Changing a minibinder's interface with Acinetobacter baumannii MsrA

The starting design is a 65-residue minibinder that lays two helices against the C-terminal region of peptide methionine sulfoxide reductase MsrA from Acinetobacter baumannii. All the structures and outcomes here are model predictions, and none comes from an experiment.

Target sequence: MQQALFGGGCFWCVEAVFLQIRGVEKVTSGYAGGHTTHPTYEQVCQGDTQHAEVVLIDFDEQQVTYSQLLDVFFATHDPTTLNRQGNDIGTQYRSVIYYFNEEQKQAAEHTIQTLKDDDLDIVTELSPAPTFYPAEDYHQNYYEKNPSQGYCNFAIPPKLLKLHSKFQHLMKN

Starting design: HMTMEQLISYLRFALELYARNLRSLRDSIERGDLSPREMAGYAEMFELYGDVFREIFRKMREVAQ

A model of the two together, with the target as the first chain:
């Protein structure tokens, strides 16, 4: 069992994607990389904490690799827009990879370089993992719990359709 | 490259998302809280589903030959 820590826009979206992956045992939405401790969602939304919205992924490395998680990550968000993801503007929506060890750092560097070699202007931050602060329980598994939420119904389905189209072999079902 | 089994799995997944979006749109219309921007968002989503279903059924016809 290993951990991965990614930010790629609204954590409801990133969470929904990784919950579909075989070998991902748990996804926890939260905050990391800012200067305040134990931030609330409201504080982070004000845009002055420097925290990113992130997901902490617990995964079984015998079923899915960190590099495969990176491939999913980069395919399901826009890593080329500094401090934004689509219409979500702010440092909390930045593309970021927080690595826990040297192997993860090297895998992320390799994936980023491959994308840059394909002429993508990758702006993803790559940094050592800071303290992770879980978001409130109502933010967890948000897409499944909130079938009528309008933002989720616009933002998440395109990512899930792309996931199934490109990564069916990694999906739970 | 997809087998018929894989195409059926993808179709089932897409149908589930589509049904969820239809219910959400209907509920918003009934509540009367659908903004012009939200309607544009739904329009783009339903166009995306159209493209996805068209491609799935095209591939199914190819596999069935």
């Amino acid at each position: 069992m290993q951990q991965a820590l990614f930010g790629g826009g609204c954590f409801w979206c990133v969470e929904a994607v990784f919950l579909q992956i075989r070998g991902v045992e748990k996804v926890t939405s939260g905050y990391a990389g800012g200067h305040t401790t134990h931030p609330t969602y409201e504080q982070v939304c004000q845009g002055d904490t420097q925290h990113a919205e992130v997901v902490l992924i617990d995964f079984d490395e015998q079923q899915v690799t960190y590099s495969q998680l990176l491939d999913v990550f980069f395919a399901t968000h826009d890593p080329t827009t500094l401090n934004r993801q689509g219409n979500d503007i702010g440092t909390q929506y930045r593309s970021v990879i927080y690595y826990f060890n040297e192997e993860q750092k090297q895998a992320a560097e390799h994936t980023i370089q491959t994308l840059k070699d394909d002429d993508l202007d990758i702006v993803t931050e790559l940094s050592p993992a800071p303290t992770f602060y879980p978001a409130e329980d109502y933010h967890q598994n948000y897409y499944e719990k909130n079938p009528s939420q309008g933002y989720c119904n616009f933002a998440i389905p395109p990512k899930l359709l792309k996931l199934h189209s490109k990564f069916q072999h990694l999906m739970k079902n | 490259h997809m087998t018929m089994e894989q195409l059926i799995s993808y179709l089932r997944f897409a149908l589930e998302l589509y049904a969820r979006n239809l219910r959400s749109l209907r509920d918003s219309i009934e509540r009367g809280d659908l903004s012009p921007r939200e309607m544009a968002g739904y329009a783009e989503m339903f166009e995306l589903y159209g493209d996805v279903f068209r491609e799935i059924f095209r591939k199914m016809r190819e596999v069935a030959q």

Residues numbered above 100 are the target's, and lower numbers are the binder's unless stated otherwise. On the binder's first helix, Phe13 and Leu17 cover a largely nonpolar surface made of Pro157, Leu160, Leu161, His164 and Met171. To one side, Tyr10 rests against His164 and Ser165, and Gln6 meets Gln168. To the other, Arg20 hydrogen bonds to the backbone of Tyr143 and Asn146, Asn21 to the backbone of Asn153, and Ser24 to Asn153 as well. On the second helix, Glu38, Tyr42 and Met45 gather around Phe154. Met45 also reaches Pro157 and Pro158, while Leu48, Tyr49 and Val52 lie against Leu161. Each step is made on the best design so far, called the working design, and judged against it.

1. The variant with leucine 17 to isoleucine and serine 24 to phenylalanine is predicted to be far less able to bind. The model cannot place it with confidence, so there are no new contacts to interpret. A beta-branched side chain may fit poorly where Leu17 meets Pro157, Leu160 and Leu161, or a large ring may crowd Ser24's partner Asn153. The starting design stays.

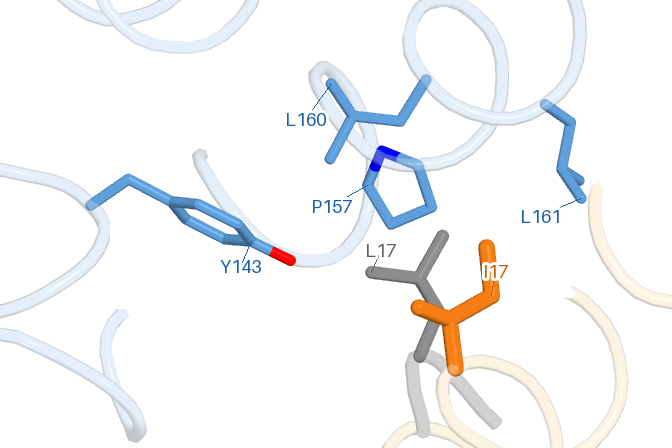
Leucine 17 to isoleucine, with the old side chain in gray, the new one in orange, and target Tyr143, Pro157, Leu160 and Leu161 in blue. Here and below, any dashes link polar atoms that lie close in one sampled model; the description keeps to bonds found in a majority of the models.

2. With tyrosine 42 to valine and leucine 48 to phenylalanine, the modelled complex holds about as well as before. Phe48 takes over leucine's contacts with Pro158 and Leu161, but the short Val42 loses Phe154, as does Met45. The changes could both be neutral or could offset each other. Neither is kept.

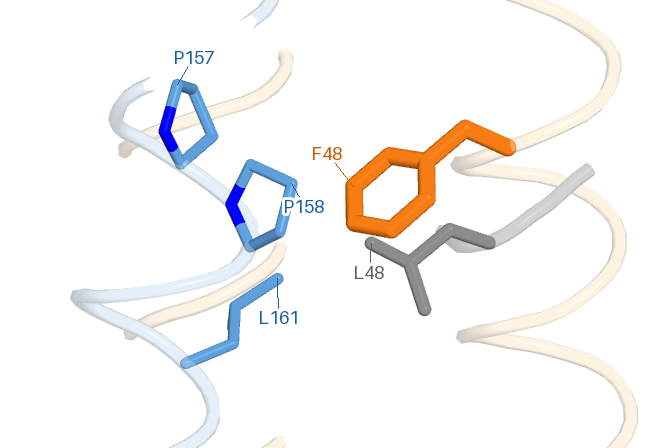
Leucine 48 to phenylalanine, beside target Pro157, Pro158 and Leu161.

3. For tyrosine 10 to arginine and serine 24 to tyrosine, predicted binding deteriorates sharply. Arg10 stays against His164 and Ser165 and adds a hydrogen bond to the serine, while Tyr24 swaps the Asn153 bond for one to the Pro147 backbone. However, Leu17 loses Pro157 and Gln6 loses Gln168, which suggests that making room for the new side chains shifts the helix. Both changes are dropped.

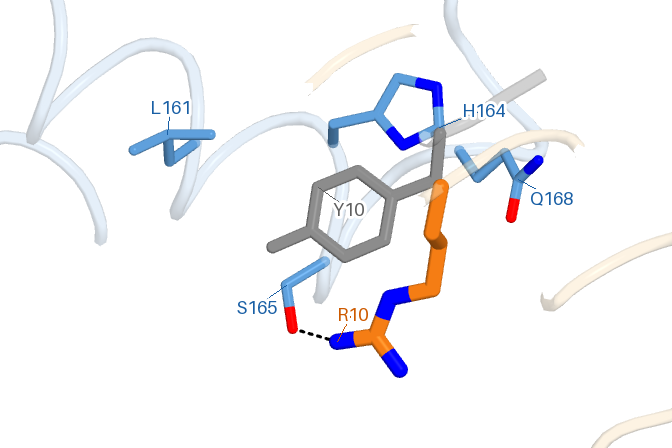
Tyrosine 10 to arginine, with target Leu161, His164, Ser165 and Gln168.

4. Serine 24 to alanine with tyrosine 42 to phenylalanine is expected to leave the binder about as able to bind. Ala24 rests against Asn153 without the hydrogen bond, and Phe42 only grazes Phe154, where tyrosine sits firmly. Neither hydroxyl seems essential, but the working design does not change.

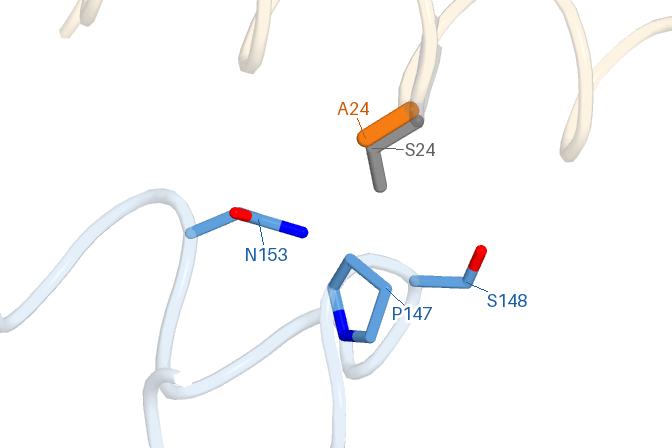
Serine 24 to alanine, near target Pro147, Ser148 and Asn153.

5. With glycine 41 to glutamine, the complex keeps about the same computed strength. Glycine hardly reaches Phe154, whereas glutamine has a side chain to lay against the ring. Meanwhile Met45 loses both prolines and Ser24 its hydrogen bond, perhaps cancelling the gain. This variant is set aside.

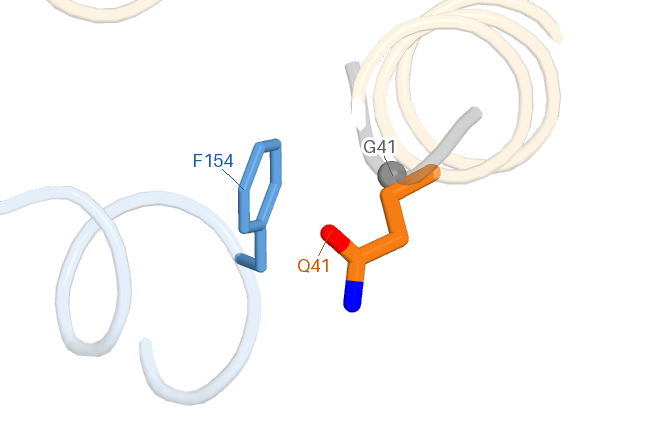
Glycine 41 to glutamine, next to target Phe154.

6. For serine 24 to alanine together with glycine 41 to glutamine, predicted binding improves slightly. Gln41 again lies against Phe154, this time without costing Met45 its proline contacts, and Ala24 just brushes Asn153. Since glutamine alone makes little difference, alanine seems to help in this setting, possibly because it is small and favors a helix. Both changes enter the working design.

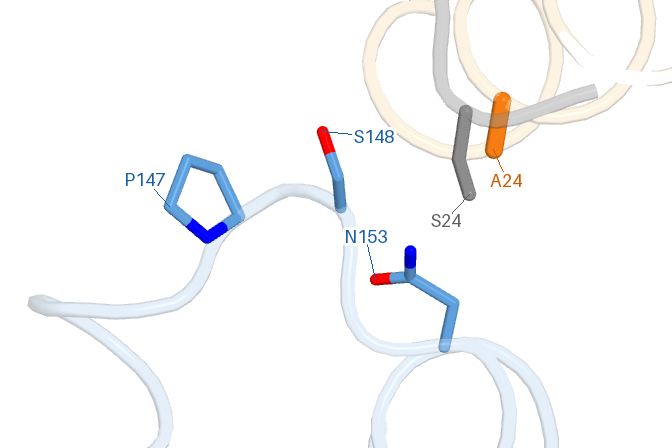
Serine 24 to alanine, shown with target Pro147, Ser148 and Asn153.

7. Leucine 48 to phenylalanine is predicted to leave the binder better able to bind. The ring meets the same Pro158 and Leu161, and probably covers them more fully, as aromatic faces sit well against proline. Tyr49 lets go of Leu161, but Tyr10 picks it up and Ser9 gains a hydrogen bond to His164. Phe48 is carried forward. Val42 may mask its benefit in step 2, although the backgrounds also differ.

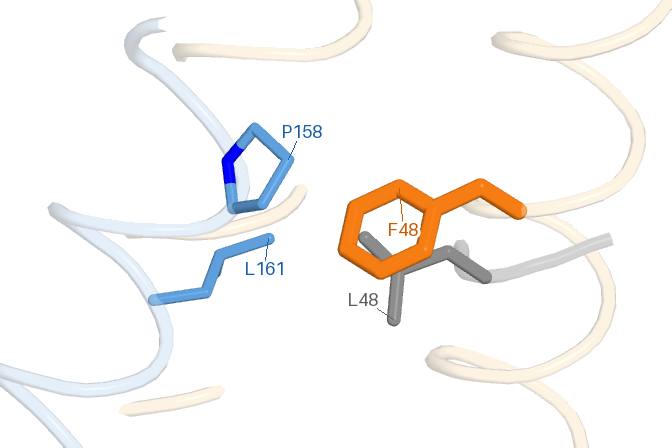
Leucine 48 to phenylalanine, against target Pro158 and Leu161.

8. Owing to alanine 24 to serine and methionine 45 to alanine, the modelled complex weakens greatly. Ser24 recovers its bond to Asn153, but Ala45 reaches none of methionine's partners, Phe154, Pro157 and Pro158, and Gln41 also comes off Phe154. Serine costs little in earlier designs, so the gap left by methionine is the likelier cause. Neither change is kept.

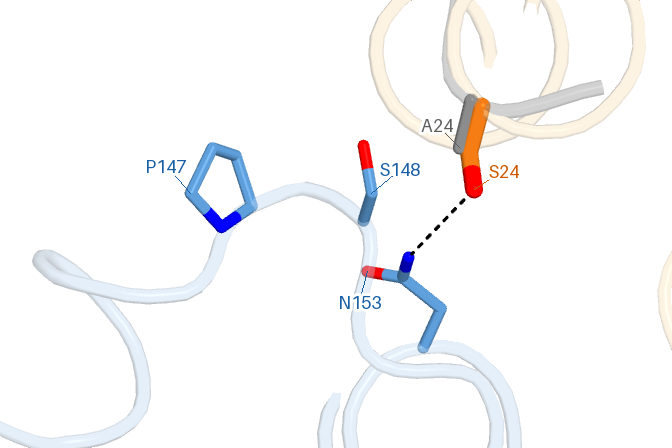
Alanine 24 to serine, beside target Pro147, Ser148 and Asn153.

9. For methionine 2 to histidine, predicted binding is essentially unchanged. This loop residue goes from skimming Gln168 to skimming Ser165, and seems too peripheral for the swap to matter. The working design retains Met2.

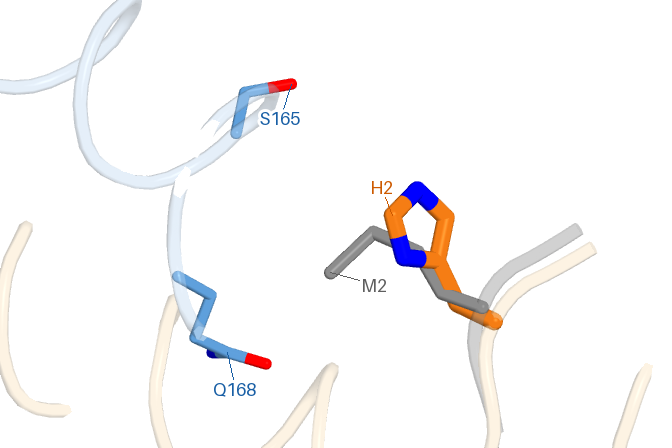
Methionine 2 to histidine, near target Ser165 and Gln168.

10. Asparagine 21 to aspartate with phenylalanine 48 to leucine is expected to leave the binder far less able to bind. Leu48 still touches Pro158 and Leu161, but it reverses step 7. Asp21 loses the hydrogen bond to the Asn153 backbone and only brushes Pro157. Aspartate lacks asparagine's donor group and brings a charge near nonpolar surface, which plausibly adds to the loss. Both are discarded.

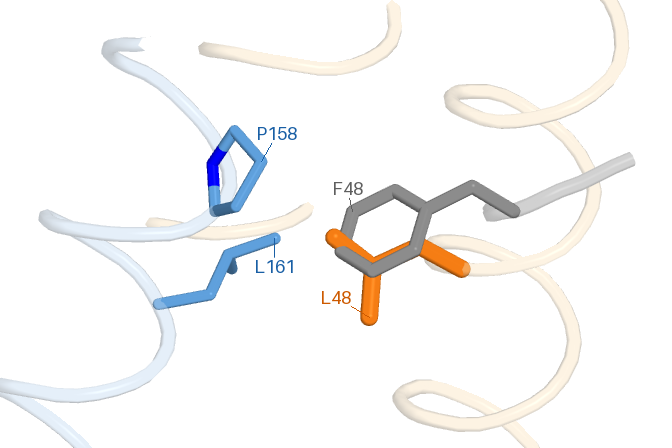
Phenylalanine 48 to leucine, with target Pro158 and Leu161.

11. With tyrosine 10 to arginine and phenylalanine 48 to leucine, the computed complex weakens. Arg10 keeps His164 and Ser165 but gives up Leu161, and the Ser9 bond to His164 goes. Leu48 has the same partners as the ring it replaces. Undoing step 7 could explain the result by itself, so arginine's share is unclear. The working design stands.

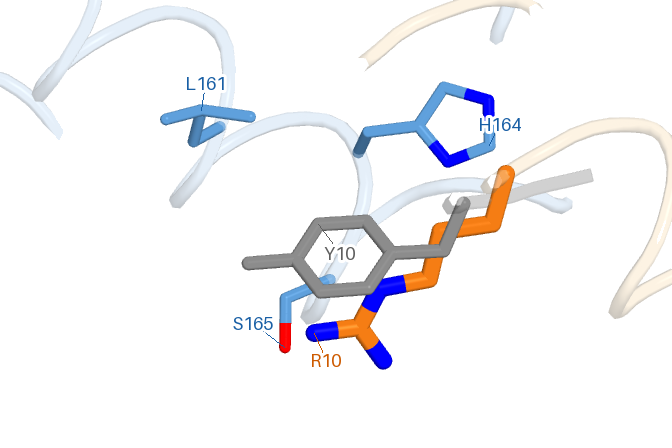
Tyrosine 10 to arginine, beside target Leu161, His164 and Ser165.

12. For alanine 14 to aspartate and arginine 20 to tryptophan, predicted binding deteriorates severely. No reliable placement emerges, so only the old contacts offer clues. Ala14 lies near Leu161, an unfavorable neighbor for a carboxylate. Arg20 bonds to Asn153 and the backbone of Tyr143 and Asn146, a network tryptophan is unlikely to reproduce. Either change could be responsible, and neither is kept.

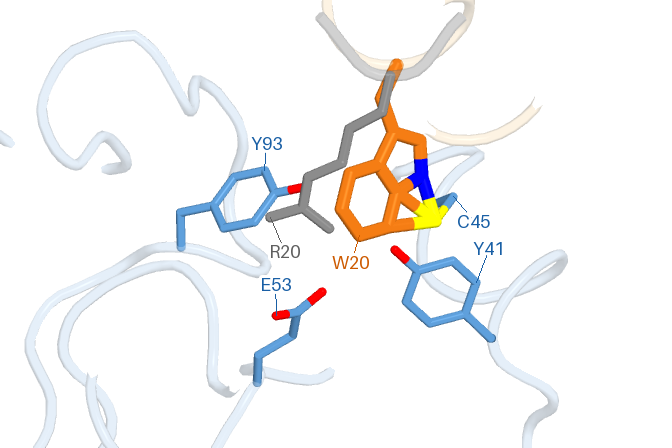
Arginine 20 to tryptophan, with the old binder laid onto the new pose and target Tyr41, Cys45, Glu53 and Tyr93 drawn.

13. Serine 9 to asparagine with tyrosine 10 to proline is predicted to leave the binder much less able to bind. Asn9 preserves the hydrogen bond to His164, but Pro10 loses Leu161 and Ser165 and scarcely meets His164. Proline also lacks the backbone NH that a helix uses, making it the stronger suspect. Both changes are dropped.

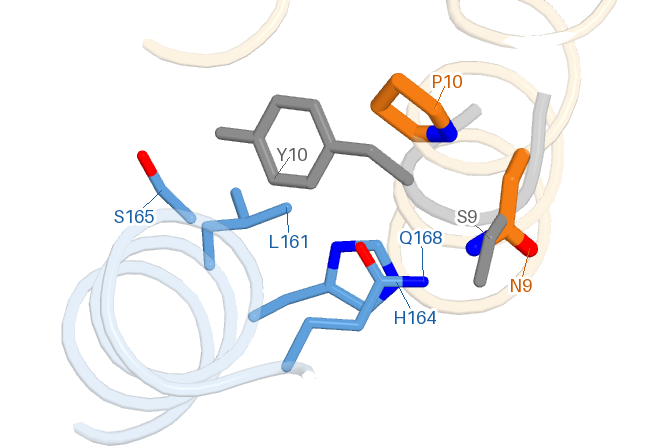
Tyrosine 10 to proline and serine 9 to asparagine, with target Leu161, His164, Ser165 and Gln168.

14. Owing to tyrosine 10 to arginine and tyrosine 42 to phenylalanine, the modelled complex weakens. Arg10 hydrogen bonds to Ser165 but leaves Leu161 and His164, and Phe42 has no lasting hold on Phe154. Phe42 is tolerated in step 4, which points tentatively to the lost ring at position 10. Both tyrosines stay.

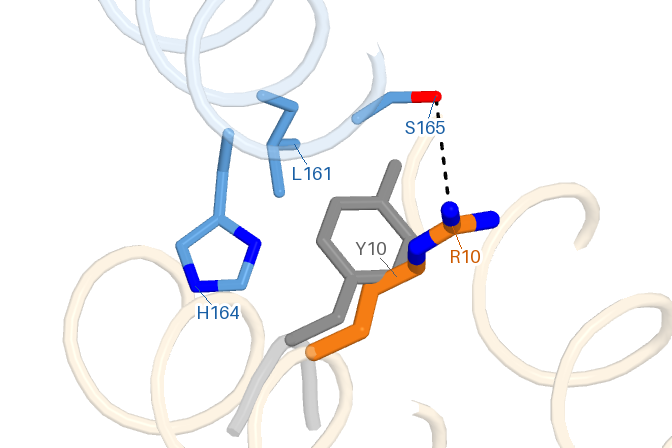
Tyrosine 10 to arginine, near target Leu161, His164 and Ser165.

15. For glutamine 41 to phenylalanine, computed binding deteriorates. The new ring keeps Phe154 and adds Gly150, yet Tyr42 loses Phe154 and Met45 loses Pro157. A rigid aromatic here appears to compete with its own neighbors, where flexible glutamine can fit among them. Gln41 remains.

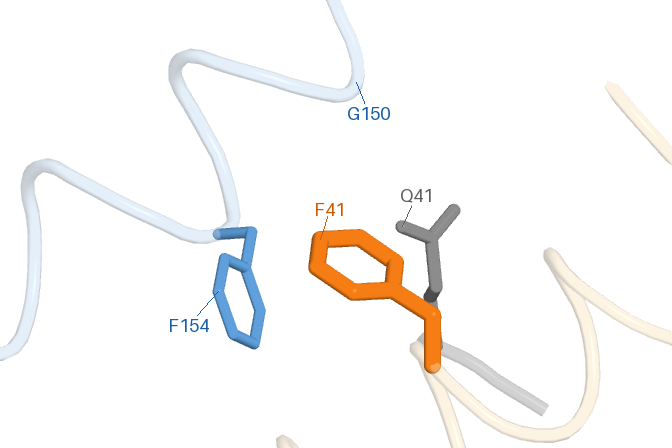
Glutamine 41 to phenylalanine, beside target Gly150 and Phe154.

16. Methionine 45 to tyrosine is expected to leave the binder far less able to bind. Tyr45 holds Phe154 but loses Pro157 and Pro158, and Asn21's hydrogen bond moves from the backbone of Asn153 to its side chain. Taken with step 8, this suggests a space that suits a long, flexible, nonpolar residue, with alanine too short and tyrosine too broad. Met45 stays.

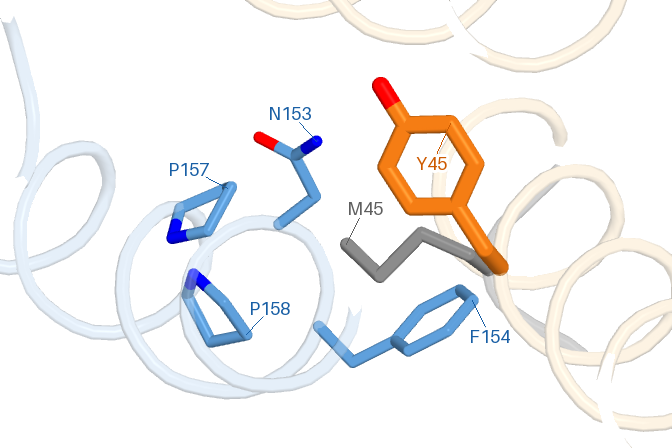
Methionine 45 to tyrosine, among target Asn153, Phe154, Pro157 and Pro158.

17. With tyrosine 10 to arginine and tyrosine 18 to phenylalanine, the predicted complex weakens. Position 18 makes no lasting target contact with either ring. Arg10 again loses Leu161, and Ser9 switches its bond from His164 to Gln168. Arginine is never tested alone, but its repeated showing suggests that tyrosine covers this surface better. Neither change is kept.

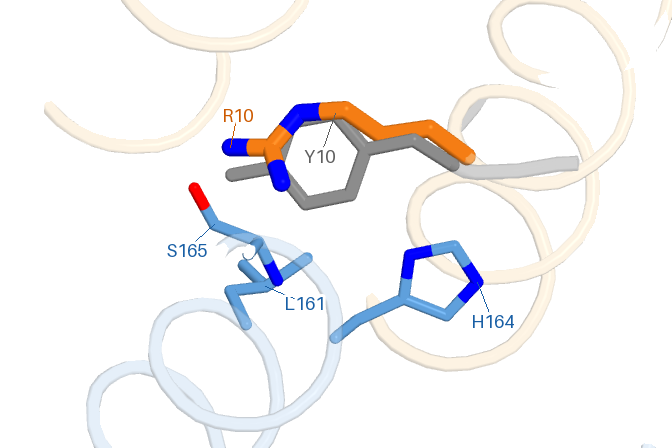
Tyrosine 10 to arginine, shown with target Leu161, His164 and Ser165.

18. For asparagine 21 to methionine and aspartate 27 to glutamate, predicted binding improves. Met21 lies against Asn153 in place of the backbone hydrogen bond. Glu27, one methylene longer than aspartate, hydrogen bonds to Ser148 from a position that has no steady contact before the change. Arg20 also gains a salt bridge to Glu144 while losing its bond to Asn153, and Gln6 leaves Gln168. The credit cannot be divided between the two changes, and both join the working design.

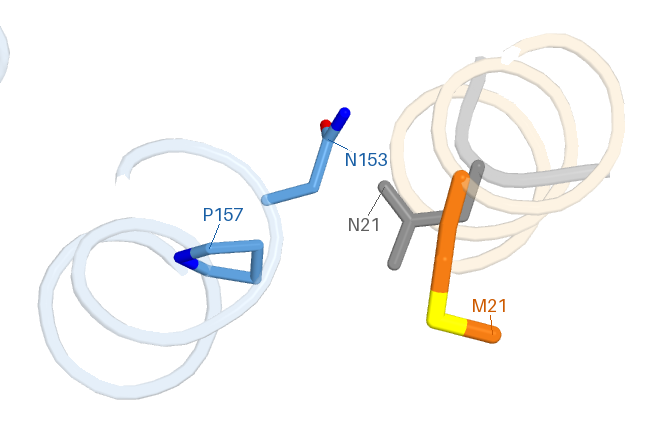
Asparagine 21 to methionine, next to target Asn153 and Pro157.

19. Phenylalanine 48 to tryptophan is predicted to leave the binder slightly less able to bind. Trp48 adds Pro157 to Pro158 and Leu161, so the local contacts do not explain the dip. Arg20 loses its salt bridge to Glu144, perhaps because the larger ring nudges the whole binder. Phe48 is retained.

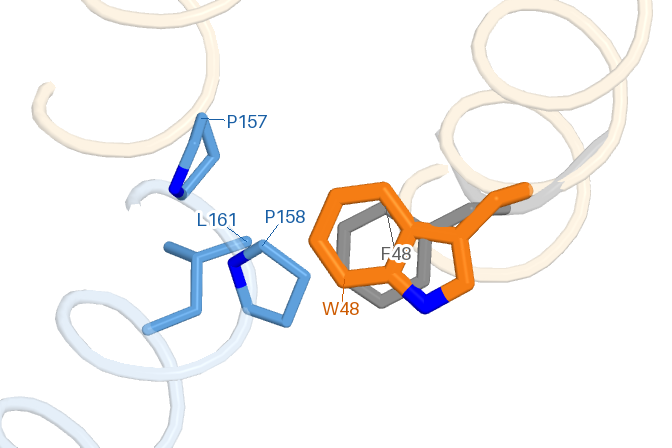
Phenylalanine 48 to tryptophan, against target Pro157, Pro158 and Leu161.

The best design overall comes from step 18. It carries asparagine 21 to methionine, serine 24 to alanine, aspartate 27 to glutamate, glycine 41 to glutamine and leucine 48 to phenylalanine. It is predicted to bind far better than the start, with a confidently modelled interface.

Final design: HMTMEQLISYLRFALELYARMLRALRESIERGDLSPREMAQYAEMFEFYGDVFREIFRKMREVAQ

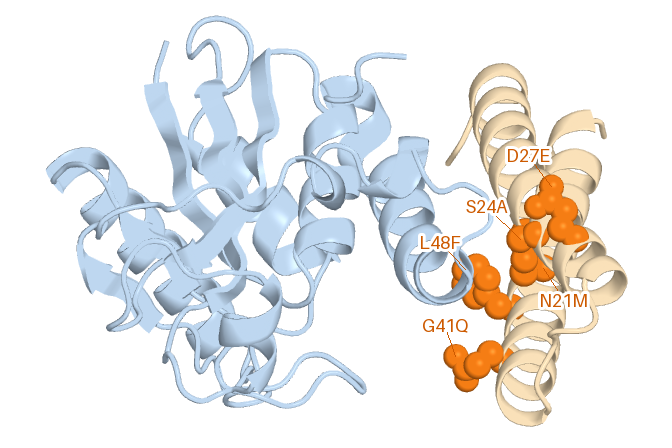
The whole final complex, with the target in pale blue, the binder in pale orange, and side chains that differ from the start as orange spheres.

For this target, the predictions favor well-fitted nonpolar cover over the surface from Phe154 to His164. On the binder's first helix, that means tyrosine at 10 alongside Phe13 and Leu17, all touching Leu161, although position 13 is never varied. On the second helix, they favor phenylalanine at 48 against Pro158 and Leu161, plainly over leucine and narrowly over tryptophan. Around Phe154 they favor flexible methionine at 45 and glutamine at 41, next to the more tolerant position 42.

At the polar edges, the favored design has Ser9 bonding to His164 and Gln168, and Arg20 engaging the Tyr143 backbone and Glu144. It keeps position 24 small, and pairs Met21 with Glu27 to reach Asn153 and Ser148.

The predictions disfavor phenylalanine at 41 and tyrosine at 45. With less certainty, because these come in paired changes, they also disfavor alanine at 45, arginine or proline at 10, aspartate at 14 or 21, isoleucine at 17, tryptophan at 20 and aromatic rings at 24.